# Shaping a minibinder against RelE

The target is the toxin RelE from Ruminococcus.

Target sequence: MSYRILITETAVNDMDNIYEYIAYHLKEPEIAADLMDRLEISISSLDEMPFKFREYEVEPWRSKSMHIMPVGNYVVLYTPNEDRQVVTVNRVFYGGMDIPNQM

Starting binder: DEVEEYEPFTEEEIEELIEEKEELGEEMLENGMSPEDAEKELRKKLRAIMRSHAAEEYEEDDRVYSISFTFFYFAALVKIALIIKKIKKKQ

Backbone model:
């Protein structure tokens, strides 16, 4: 049984800001297009194996079972709910949160 | 019988609505609207479509959208951004 994928308005706003920055501030609409395609593909893949990516270890998100999926230089923060068979994409941020890099 | 409840639009209906607004964005540019104004107006119209035609569904007080609706929206914005870049690249 595959998961239903929901994207919060907050995550849409995150992606909207990223698109605007790349397409218009950096003047690279082709790079913005490629990123949006990769986001769609990566987020769509969460319907099959949503627990594949590690949990975000910072509270309050750890208590909510927030997971981190890297997409290029961005990370997608999402919450799978096994009982409801829903994955909710909560945020999209620039930059990786890489705890191993803190030694 | 008298109570009307909006059913969410099908993915095909959403795609058609988004394509209609893409065409409107292109017409704004052809009619001499500045690229900045055309993009701003298109984004406003597309977000209005997202909010008025998506199912009324919420997660922890945040409205949610389907993945299809979300990425039809960004596809339309990307298309307009590419057109605007071509216009600004005049030789």
């Amino acid at each position: 049984m595959s998961y239903r994928i929901l994207i919060t308005e907050t995550a849409v706003n995150d992606m909207d800001n990223i698109y605007e920055y790349i397409a218009y501030h950096l003047k690279e609409p082709e790079i913005a297009a490629d990123l949006m395609d990769r986001l769609e593909i990566s987020i769509s893949s969460l319907d099959e194996m949503p627990f594949k990516f590690r949990e975000y270890e910072v509270e309050p998100w750890r208590s909510k079972s927030m997971h981190i999926m890297p997409v290029g230089n961005y990370v997608v923060l999402y919450t799978p709910n096994e009982d409801r068979q829903v994955v909710t994409v909560n945020r999209v941020f620039y930059g990786g949160m890489d705890i191993p890099n803190q030694m | 019988d008298e109570v009307e409840e909006y059913e969410p639009f099908t993915e095909e209906e959403i795609e058609e609505l988004i394509e209609e607004k893409e065409e409107l964005g292109e017409e704004m540019l052809e009619n001499g609207m500045s690229p900045e104004d055309a993009e701003k107006e298109l984004r406003k119209k597309l977000r209005a479509i997202m909010r008025s035609h998506a199912a009324e569904e919420y997660e922890e007080d945040d409205r949610v959208y389907s993945i299809s609706f979300t990425f039809f929206y960004f596809a339309a914005l990307v298309k307009i951004a590419l057109i605007i870049k071509k216009i600004k690249k005049k030789q």

The structures and binding outcomes described here are computed predictions, with no measurements behind them.

## The polar rim and the central helix

The first variant combined the binder swaps R43K and E57D. R43 had formed salt bridges with the target's D16 and E20, and E57 with its R4. The modelled interface was essentially unchanged, and the starting design remained the incumbent, the best so far. K43 kept the same partners while D57 turned to target R84, so preserving the charges may have sufficed.

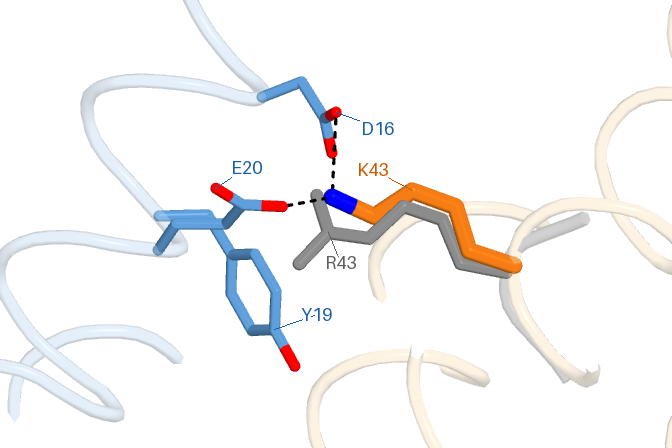
Binder swap R43K, with the old side chain gray, the new one orange, and target D16, Y19 and E20 blue. These views use one predicted model apiece and draw its polar contacts as dashes; a bond that most other predictions lack is treated as absent in the text.

D62L and K85M replaced an aspartate hydrogen-bonded to the target's E9 and T10 and a lysine paired with its E30. The result was a predicted loss. L62 made no lasting contact, and M85 lay against target Y24. Neither side chain could replace the lost polar bonds, a plausible cause.

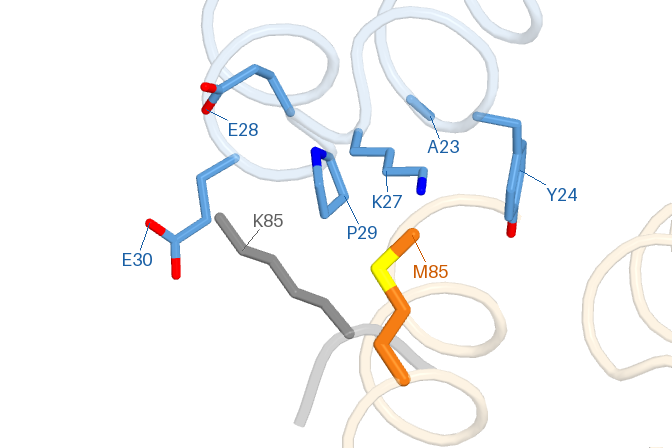
K85M near target Y24, P29 and E30.

Next came F74L and V78I in the binder's third helix. F74 had spanned target V12, M15, D16, Y19 and M36, while V78 touched target Y19 and A33. The modelled interface deteriorated sharply. I78 added target M36, but L74 reached only the target's M15 and M36, suggesting that leucine covered too little of this broad patch.

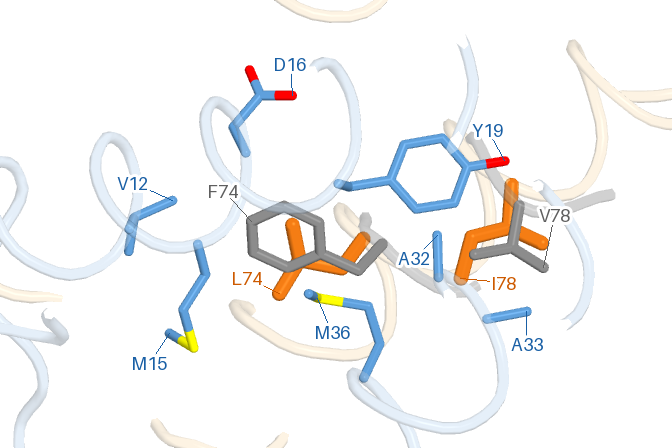
F74L and V78I among target M15, Y19, A33 and M36.

R43H, on its own, replaced the arginine bridging target D16 and E20. Predicted binding held steady. The histidine hydrogen-bonded to the target's D16 and Y24 and leaned on the Y24 ring, perhaps offsetting the lost salt bridges.

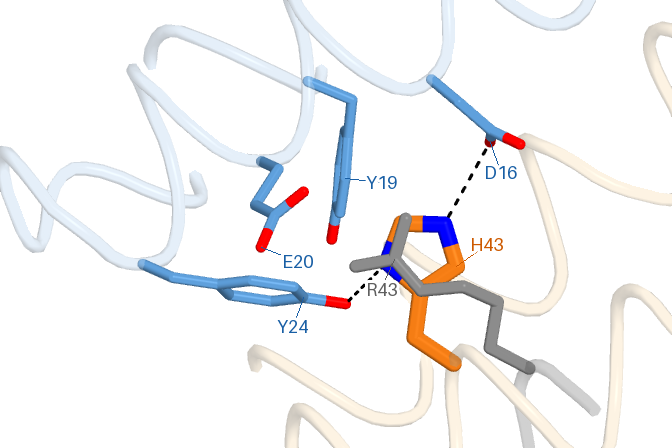
R43H beside target D16, E20 and Y24.

Another variant made F71V, Y73H and A81M. F71 had nestled among target M15, L39, E40 and I43; Y73 had bonded to target D16; A81 had met target Y19 and Y24. Together the swaps were predicted to impair binding. H73 kept the hydrogen bond and M81 moved to target P29, while V71 retained only target E40. Lost hydrophobic burial at 71 was a likely contributor, though it was not isolated.

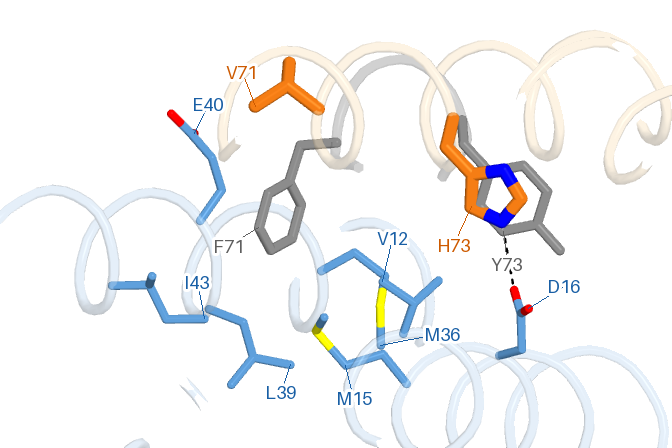
F71V and Y73H with target M15, D16, L39, E40 and I43.

## The paired strand and its surroundings

E39P, R47Y and D62E came together. E39 had rested on target Y24, R47 had engaged target E9, N13 and D16, and D62 had bonded to the target backbone at E9 and T10. The modelled interface deteriorated. P39 still touched target Y24, but Y47 offered only a hydrogen bond to target E9, and E62 lost the bond to that residue's backbone. Missing salt bridges or proline's poor fit in a helix could have been responsible.

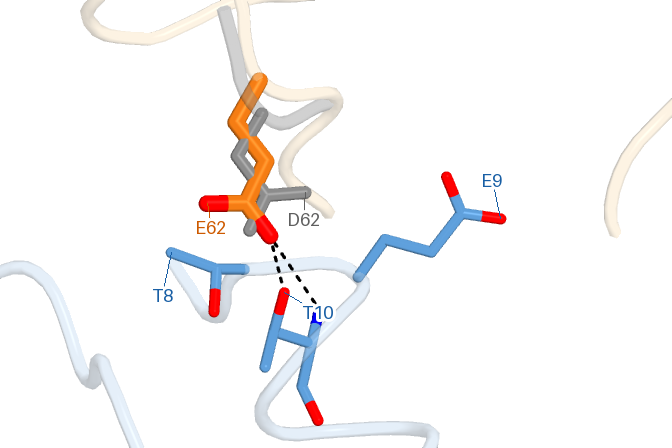
D62E beside target T8, E9 and T10.

R43H returned with D62Q and V78Y. The old residues had faced, respectively, the target's acidic D16 and E20, its T8 to T10 stretch, and its Y19 and A33. A predicted gain made this variant the incumbent. Q62 preserved the hydrogen bonds while removing a negative charge near target E9, and Y78 extended across target P29, E30 and A33. H43 again bonded to target D16 and Y24. Since R43H alone had been neutral, relieved repulsion at 62, wider coverage at 78, or both probably mattered.

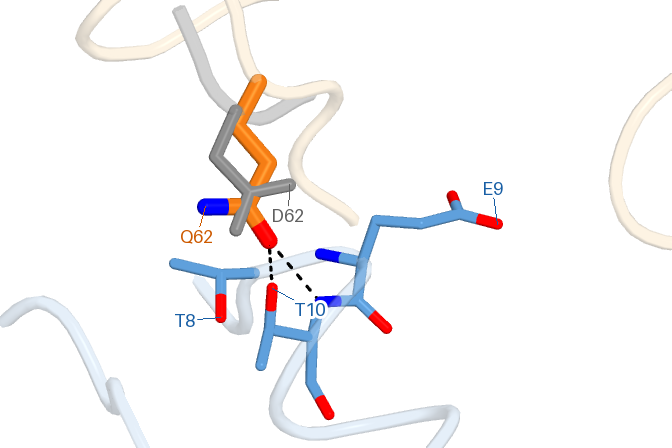
D62Q beside target T8, E9 and T10.

E59K, F71L and F74Y altered a glutamate paired with target R84 and the phenylalanines lying over target M15 and M36. This brought a predicted loss. K59 had no regular partner, L71 touched only target E40, and Y74 added hydrogen bonds to target D16. Those bonds apparently could not make up for the broken salt bridge and reduced packing, although the individual effects were not separable.

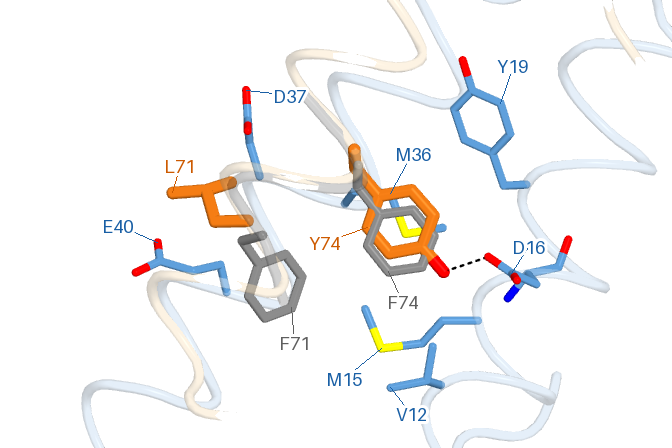
F74Y and F71L among target M15, D16, Y19, M36 and E40.

E60V changed a binder loop residue that had no persistent target contact in the incumbent. The modelled interface improved, and the swap was carried forward. V60 only grazed target T8 and T88, so the contacts did little to explain the gain.

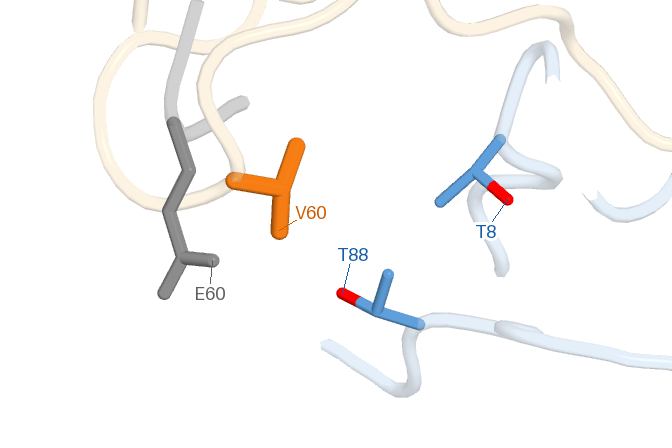
E60V near target T8 and T88.

## Along the target helix from V12 to Y24

F74L was then paired with L77Y. F74 had covered target M15, D16, Y19 and M36, and L77 had rested on target Y19. A large predicted loss followed. L74 again kept only target M15 and M36. Y77 hydrogen-bonded to target D16 while binder H43 lost its own bond there, hinting at competition on top of the poorer packing.

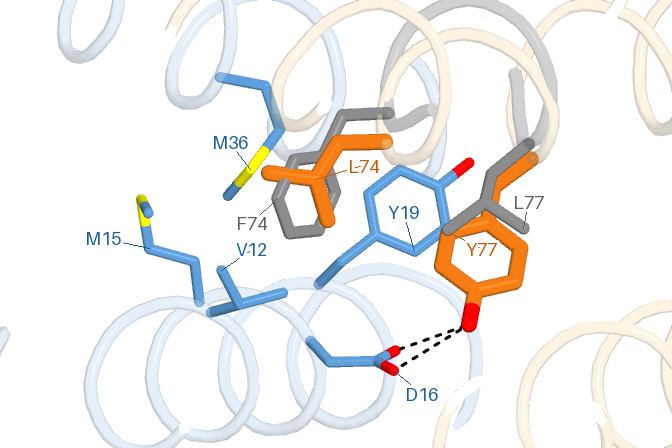
F74L and L77Y with target M15, D16, Y19 and M36.

E36R, M50L and E57P replaced residues that had contacted the target at K27, at V12, and at L6 and R84, respectively. They were predicted to impair binding severely. R36 gave up a salt bridge and settled against target Y24, while L50 and P57 fell out of contact. These losses may have accumulated, and proline may also have disturbed the binder's first strand.

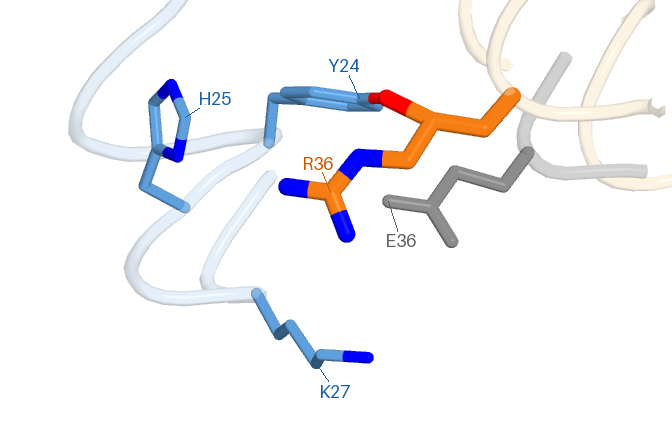
E36R near target Y24, H25 and K27.

F74L alone removed the ring lying across target M15, D16, Y19 and M36. The modelled interface deteriorated. Leucine once more missed target D16 and Y19, supporting the inference that this site favored a broad aromatic side chain. The loss was smaller than when L77Y accompanied it on the same incumbent, so that swap had probably added harm.

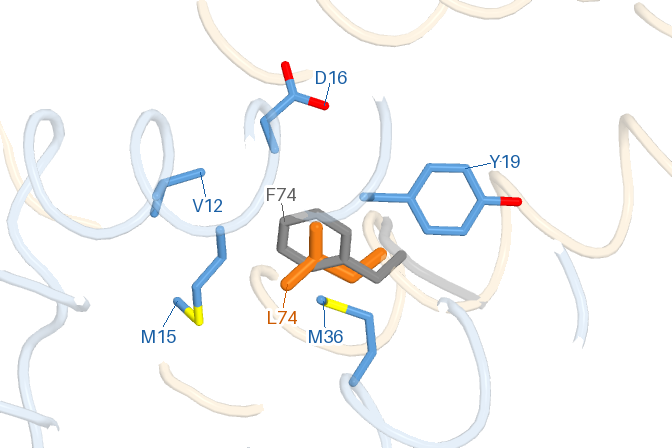
F74L among target M15, D16, Y19 and M36.

D1E and E39K changed the binder's first residue, which had no target partner, and a glutamate resting on target Y24. The predicted loss was large. E1 stayed unengaged, and K39 gained a salt bridge to target E20. However, binder E36 lost target K27, binder K40 left target Y24, and binder H43 lost its hydrogen bond to that tyrosine. The new pairing may have come at the expense of its neighbors.

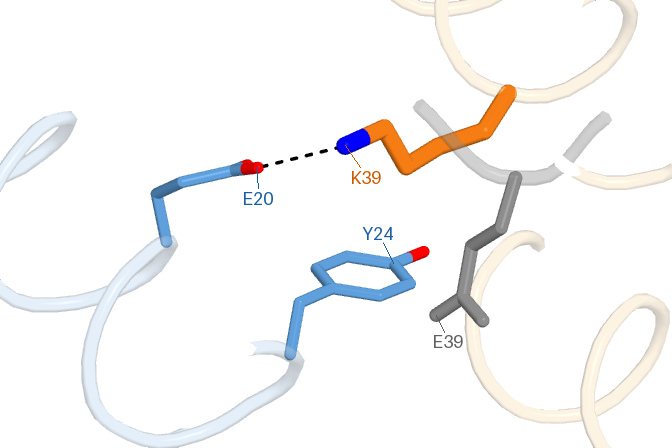
E39K beside target E20 and Y24.

## The ends of the binder's third helix

I14K and I67L replaced an isoleucine without target contacts and another touching target I7, I43 and S44. The pair was predicted to improve binding, and both swaps entered the incumbent. L67 exchanged target I7 for I5, while binder Y6 picked up target R4 and binder E59 bonded to target N81. Leucine may have fitted better, but an indirect effect of K14 could not be excluded.

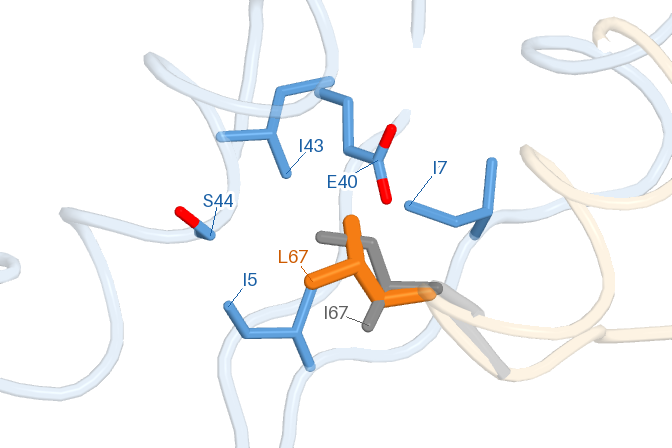
I67L among target I5, I7, I43 and S44.

A81T enlarged an alanine that had only brushed target P29. The modelled interface stayed about level, and the incumbent stood. Threonine met that proline more fully, but the extra contact seemed to count for little.

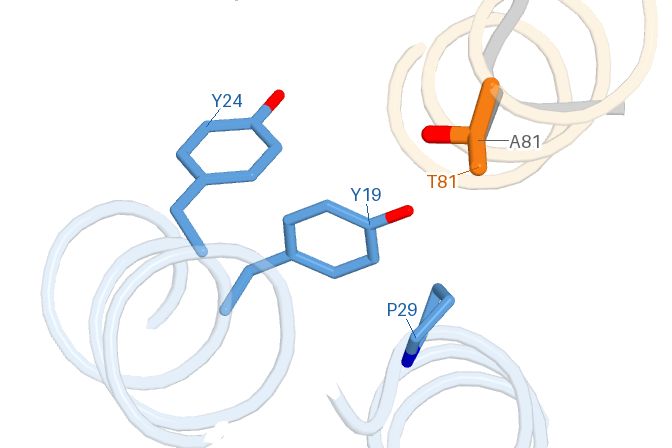
A81T near target Y19, Y24 and P29.

L67E put a charge where leucine had touched target I5, I43 and S44. There was no clear predicted change, so leucine stayed. E67 lost target I43 but hydrogen-bonded to the side chain and backbone of target S44, possibly an even trade of packing for polar bonds.

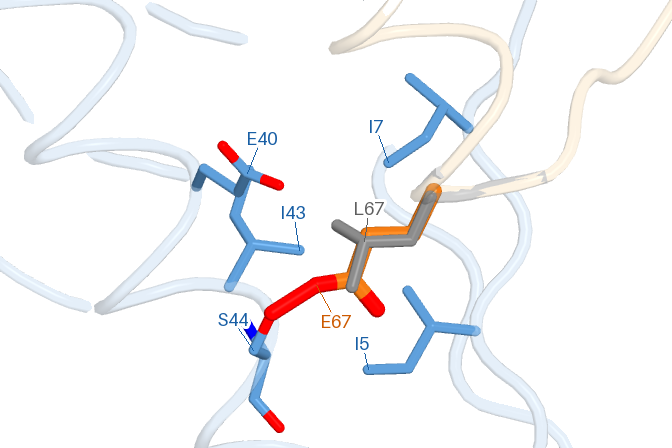
L67E among target I5, I43 and S44.

## Around the target's E9 and N13

R47Y, E59D and Y73K altered residues bonded to the target at N13, at N81 and R84, and at D16, respectively. The modelled interface deteriorated. Y47 bonded to target E9 and N13, and K73 formed a salt bridge with target D16, but D59 lost its partners. Aspartate may have been too short, though the other swaps could have shared the blame.

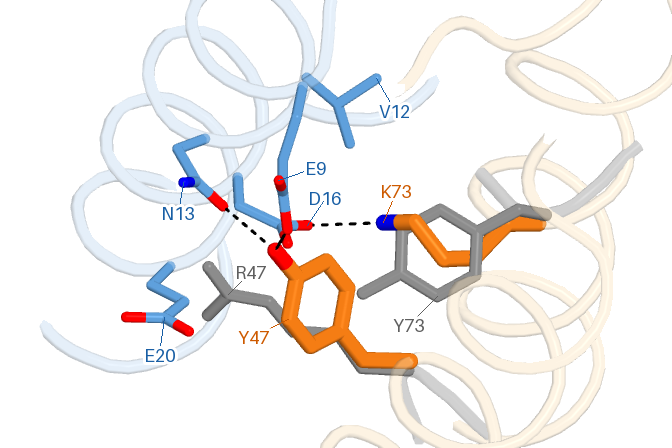
R47Y and Y73K with target E9, N13 and D16.

R51I and Y65W replaced an arginine paired with target E9 and a tyrosine that bonded to the same glutamate and touched target V12. Predicted binding was much the same, leaving the incumbent in place. I51 lay against target E9, while W65 kept the contact with target V12 and the backbone bond to target I7. The preserved strand pairing may explain this tolerance.

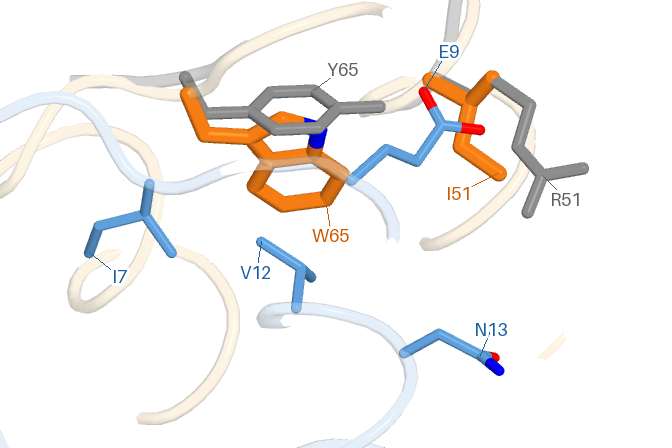
Y65W and R51I beside target I7, E9, V12 and N13.

## The whole interface

The best design carried I14K, R43H, E60V, D62Q, I67L and V78Y, together a large predicted gain over the start, and its interface was modelled with confidence.

Final binder: DEVEEYEPFTEEEKEELIEEKEELGEEMLENGMSPEDAEKELHKKLRAIMRSHAAEEYEVDQRVYSLSFTFFYFAALYKIALIIKKIKKKQ

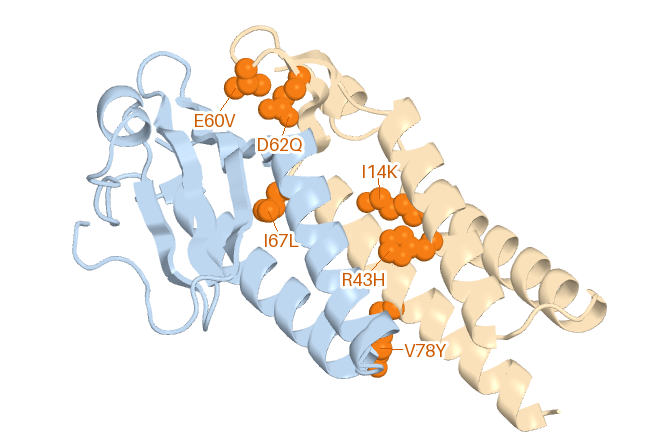
The final complex, with the target pale blue, the binder pale orange, and side chains that differ from the start as orange spheres.

The predictions favor a binder helix that lays aromatic rings over the target's M15, Y19 and M36. The clearest case is binder F74, where leucine alone brought a predicted loss. F71 also appears worth keeping, although its smaller replacements always came with other swaps. Beside this helix, binder residues 63 and 65 pair through their backbones with target E9 and I7.

Around that core, the predictions favor an uncharged hydrogen-bonding side chain at binder position 62 in combination with tyrosine at 78, along with valine at 60 and a glutamate at 59 that reaches target R84. Binder positions 43, 51, 65, 67 and 81 allow some variety. The models argue against shrinking the central aromatics and, less certainly, against reversing the charge at 36, 39 or 59, placing tyrosine at 47 or 77, or putting proline in a helix or strand at the interface.